User: The target is a baculoviral inhibition of apoptosis protein repeat domain-containing protein from Strongyloididae.

Target sequence: MMTMKSFADLANLSSFTDHEVTDLLLTINRLKTFKGWPFDNIQNAKCTSFELARSGFYMTSNEENAPSAKCMCCLKDLTWEEEDIPLDEHLRIMPHCRLANLISEKKEIDMTVRDTIGILSMREVSMAVNKQLDQDVSMIRSALKYNDELVTKTLRNIA

Starting minibinder: MSEQNITLRLEMSEEEIREVIAELSDELQEKMNKYISDQMADADLSEKEKRLLRARAAEKYKPA

Model: Every structure and effect on binding here is a computational prediction, not a measurement.

User: Estimate whether the binder substitution N5Q improves, impairs, or maintains binding.

Model: It is predicted to maintain it. In the first helix, N5 rests against target N29, whereas the longer glutamine hydrogen-bonds to target D23, apparently an even trade. The starting design remains the template for the next step.

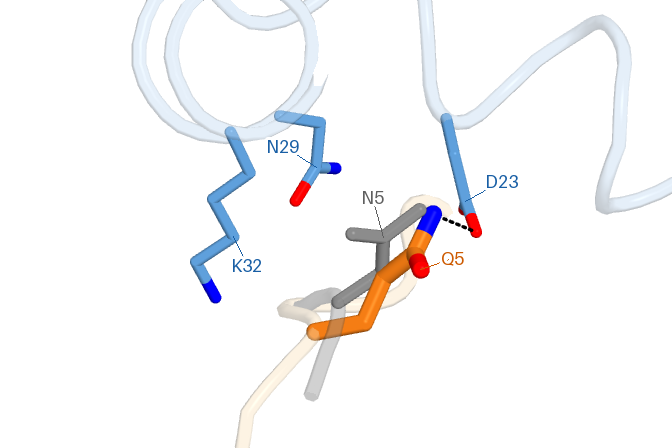
N5Q, with the old side chain in gray, the new one in orange, and target D23, N29 and K32 in blue. Dashes in these pictures mark polar contacts in a single prediction; the text goes by what most predictions agree on, which may be fewer bonds.

User: Does L24Y weaken or strengthen the association with the target?

Model: It weakens it in the prediction, so L24 stays. This second-helix leucine lies against target R114. Tyrosine may be too bulky there, but its placement is uncertain.

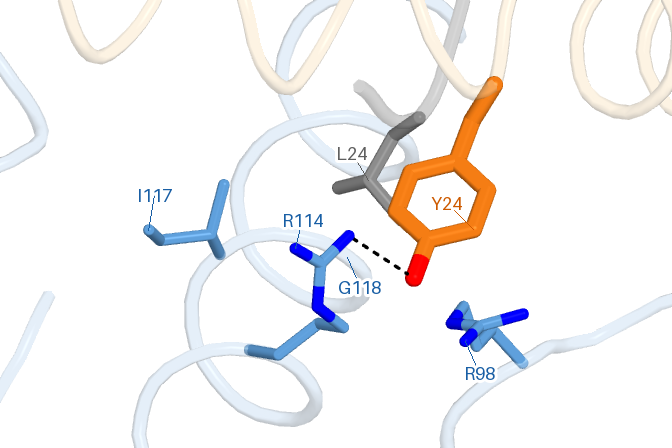
L24Y with target R98, R114, I117 and G118.

User: What is the expected affinity change for I17V+I21S+L52M?

Model: A predicted decrease, so none is kept. In the second helix, I17 meets target L13 and F16, and I21 meets target F7; in the third, L52 meets target I140 and L144. The replacements cannot be placed reliably. Reduced hydrophobic contact is plausible, but no single substitution can be blamed.

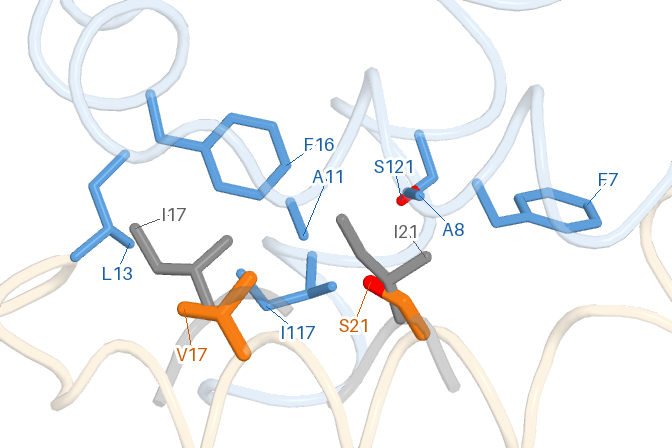
I17V and I21S with target F7, L13 and F16.

User: Tighter or looser binding after R18L+Q29S?

Model: Neither, really, as modelled, and the template stands. In the second helix, R18 hydrogen-bonds to the backbone of target A8, and Q29 to that of target M2 and M4. The new geometry is uncertain, but neither original side chain seems essential.

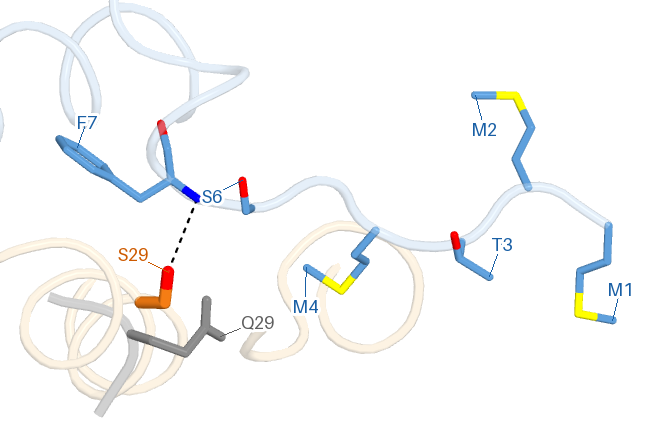
Q29S with target M2, M4, S6 and F7.

User: What consequence does I6L+L10E+Q29E have for binding?

Model: Predicted binding becomes weaker, so all three are dropped. In the first helix, I6 contacts target L26 and I28, and L10 contacts target T116. Glutamate adds charge and, unlike Q29, cannot donate side-chain hydrogen bonds to the target backbone. Without a dependable structure, the cause stays open.

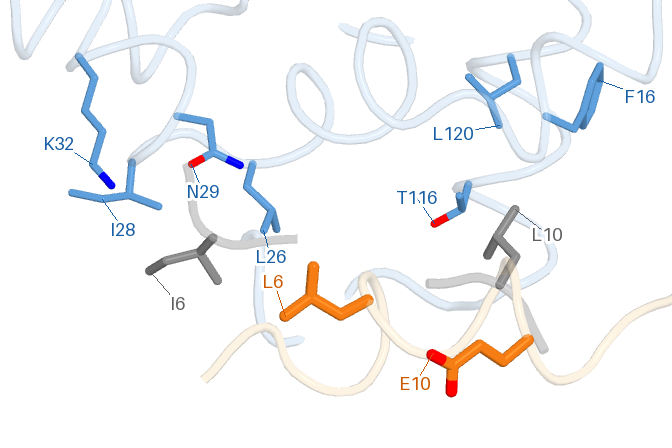
I6L and L10E laid onto the earlier pose, with target L26, I28 and T116.

User: Is R9V likely to improve, impair, or maintain binding?

Model: It is expected to improve it, and R9V enters the template. R9, in the first helix, has no steady partner, while valine nestles against target T116 and I117, suggesting that this patch suits a small nonpolar group. Binder L10 leaves target T116, and binder M1 gains contact with target L25 and backbone hydrogen bonds with target E108 and M111.

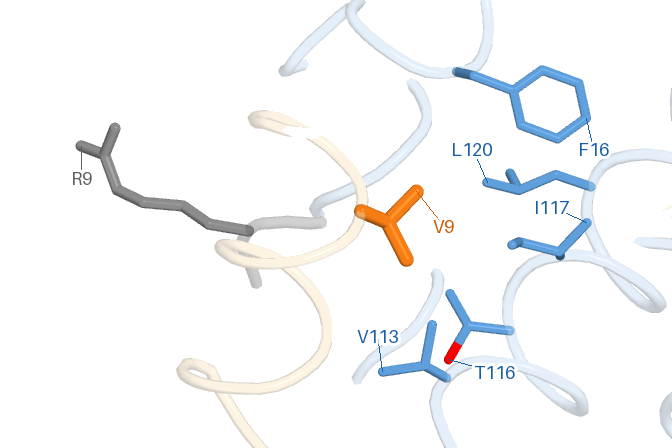
R9V with target T116 and I117, the old binder laid onto the new pose.

User: Does V9D weaken or strengthen the association?

Model: It is predicted to weaken it greatly, so V9 stays. Aspartate's position is unclear, but burying a charge where valine meets target T116 and I117 would probably be costly.

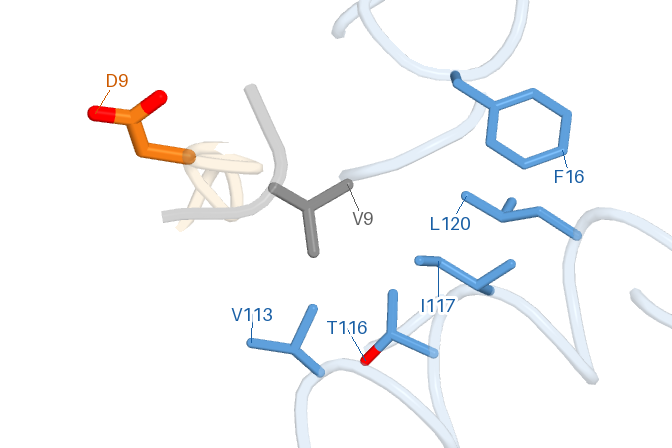
V9D with target F16, V113, T116 and I117.

User: What affinity change is expected for A57M?

Model: None to speak of is predicted, and A57 stays. This third-helix alanine has no lasting target contact, and methionine only grazes target M1 and D136, probably burying little surface.

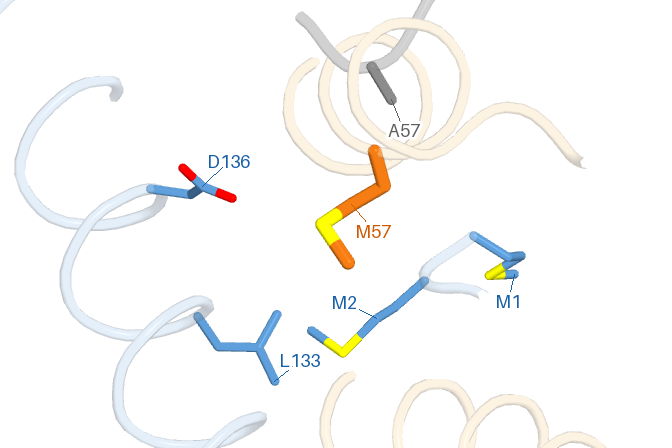
A57M with target M1 and D136.

User: Tighter or looser after L53V?

Model: Neither, by the prediction, so the template is unchanged. In the third helix, L53 touches target D136, V137 and I140. The shorter valine keeps only I140, which may be enough, while binder I36 picks up target M2.

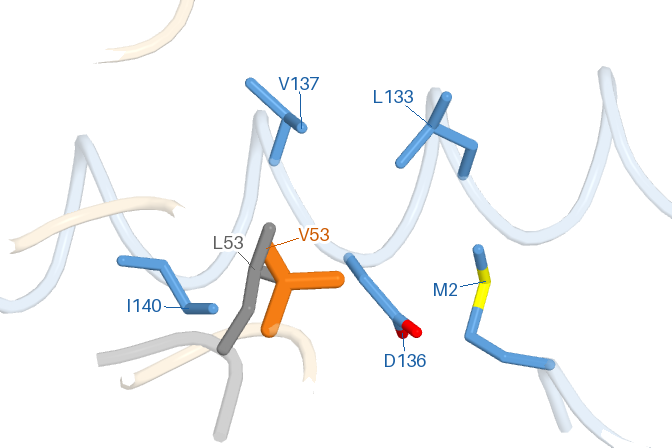
L53V with target D136, V137 and I140.

User: What does Y61F do to binding?

Model: Computed binding is about the same, and Y61 stays. This loop tyrosine only brushes target M1 and M2, and phenylalanine brushes target M4, so the hydroxyl seems to contribute little.

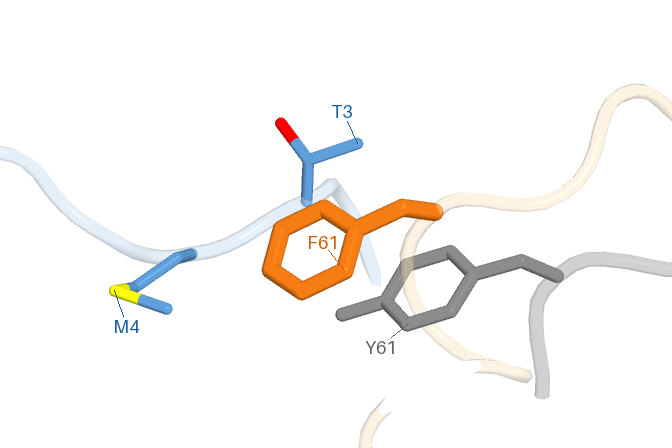
Y61F with target T3 and M4, the old binder laid onto the new pose.

User: Estimate whether K34G improves, impairs, or maintains binding.

Model: It improves predicted binding and joins the template. In the second helix, K34 leans on target H96, whereas glycine hydrogen-bonds to it through the backbone. Binder K31 gains target M122, and binder I21 loses target F7. Glycine usually destabilizes helices, but here it may allow a closer approach.

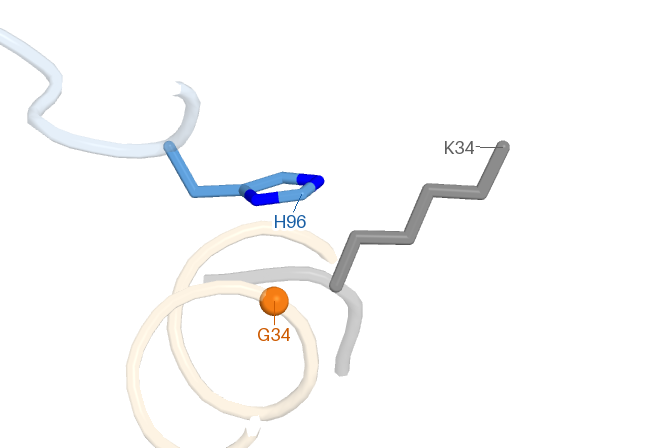
K34G with target H96.

User: Does M1L+D38P+Y61M weaken or strengthen the association?

Model: It weakens it sharply, as modelled, and the template stands. Binder L1 keeps most of methionine's contacts, and binder M61 still touches target M1. In the second helix, however, P38 loses aspartate's hydrogen bonds to target H96, though its backbone bonds to target K76. The bonds from binder G34 to target H96 and binder Y35 to target C74 also vanish. Helix-distorting proline is the likeliest cause, but this step does not isolate it.

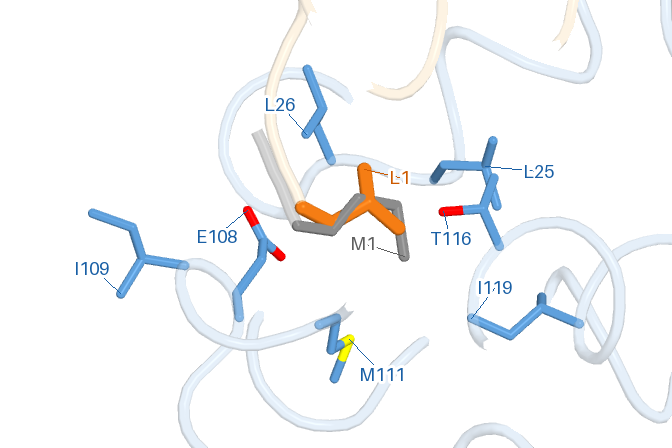
M1L with target L25, E108, M111 and T116.

User: What is the expected affinity change for K31Q+L53W?

Model: A computed increase, so both carry forward. Q31, in the second helix, keeps target M122 and adds a hydrogen bond to target R98, perhaps also relieving repulsion between lysine and arginine. W53 touches target L133 and I140 but gives up D136 and V137. Neither substitution can take sole credit.

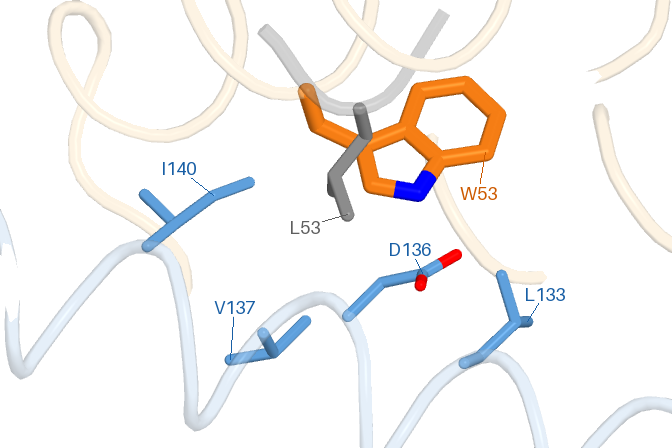
L53W with target L133, D136, V137 and I140.

User: Tighter or looser after R18Q+M40I+D42T?

Model: Tighter, in the prediction, and all three second-helix substitutions enter the template. T42 replaces a salt bridge to target K76 with a hydrogen bond and stays against target I93. Q18 loses the bond to target A8, and I40 loses contact with target L133. Binder V20 gains target R114, among other shifts, but the contacts do not clearly explain the improvement.

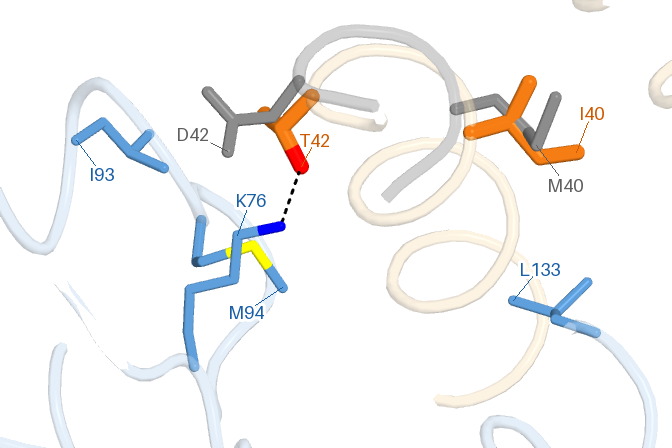
D42T and M40I with target K76, I93 and L133.

User: What consequence does W53V have for binding?

Model: Modelled binding becomes stronger, and V53 is kept. Valine retains target I140 while giving up L133 and V137, and binder E49 settles against target R141. Since valine also matches leucine in the earlier step, extra bulk seems unnecessary here, and tryptophan may crowd the helix.

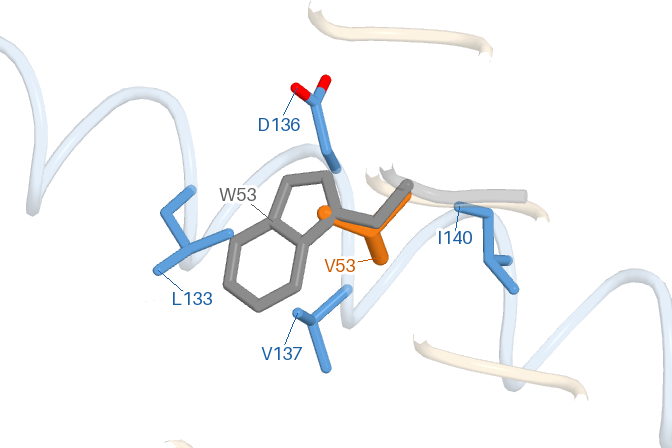
W53V with target L133, V137 and I140.

User: Is M32A+G34Y likely to improve, impair, or maintain binding?

Model: It is predicted to impair it severely, so neither is kept. In the second helix, M32 fits among target S6, F7, L10 and V125, while alanine reaches only F7. Y34 lies against target H96 without glycine's backbone hydrogen bond. An emptied hydrophobic pocket, crowding near H96, or both could be responsible.

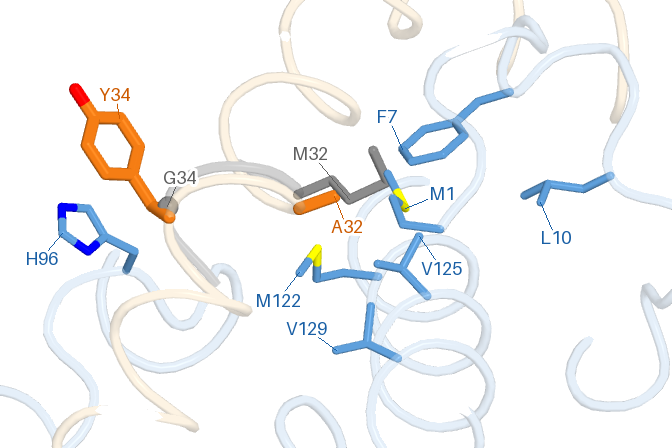
M32A and G34Y with target F7, L10, H96 and V125.

User: Does L10D weaken or strengthen the association?

Model: It does neither, as computed, and binder L10 stays. In the template it touches target T17 and H19, and aspartate keeps T17. The site may be exposed enough to tolerate a charge.

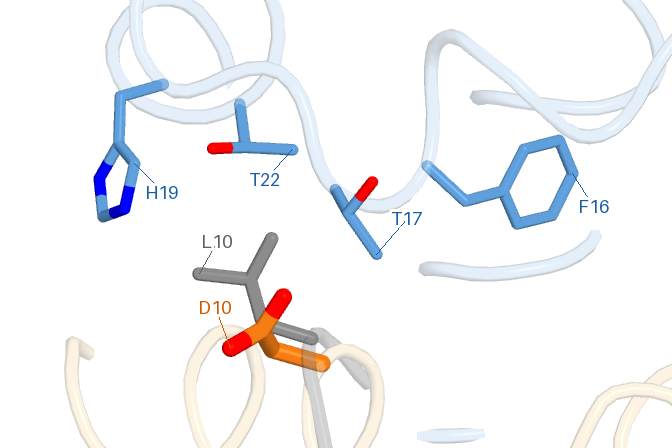
L10D with target T17 and H19.

User: Which design comes out best?

Model: The one carrying R9V+R18Q+K31Q+K34G+M40I+D42T+L53V. It is predicted to bind far better than the start, with a confidently modelled interface.

Its sequence: MSEQNITLVLEMSEEEIQEVIAELSDELQEQMNGYISDQIATADLSEKEKRLVRARAAEKYKPA

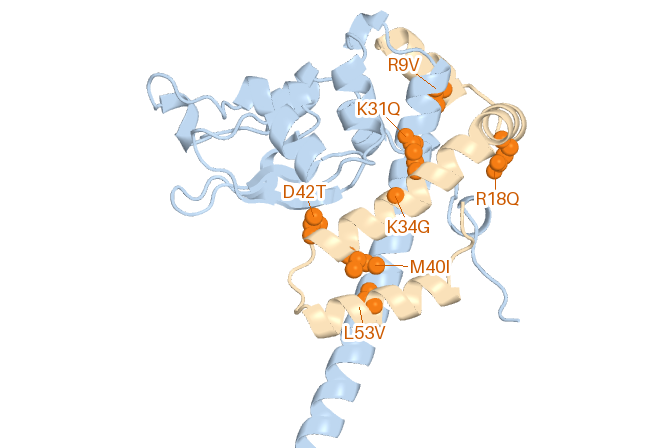
The final complex, with the target pale blue, the binder pale orange, and side chains that differ from the start as orange spheres.

User: What does this target want from a binder?

Model: The predictions favor a small hydrophobic side chain at binder position 9, against target F16, T116 and I117; glycine at 34, beside target H96; and valine over tryptophan at 53, against target I140. Single substitutions support each of these, as well as leucine over tyrosine at 24.

Less directly, contacts and combined substitutions favor hydrophobic binder I17, I21 and M32 around target F7 and F16, and binder L52 against target I140 and L144. They also favor hydrogen bonds from binder Q31, Y35, D38 and T42 to target R98, C74, H96 and K76, respectively.

The predictions argue against charge at binder position 9 and, with the causes unseparated, against proline at 38 or a shortened 32 alongside a bulky 34. Binder positions 5, 10, 57 and 61 appear tolerant of the single substitutions tried.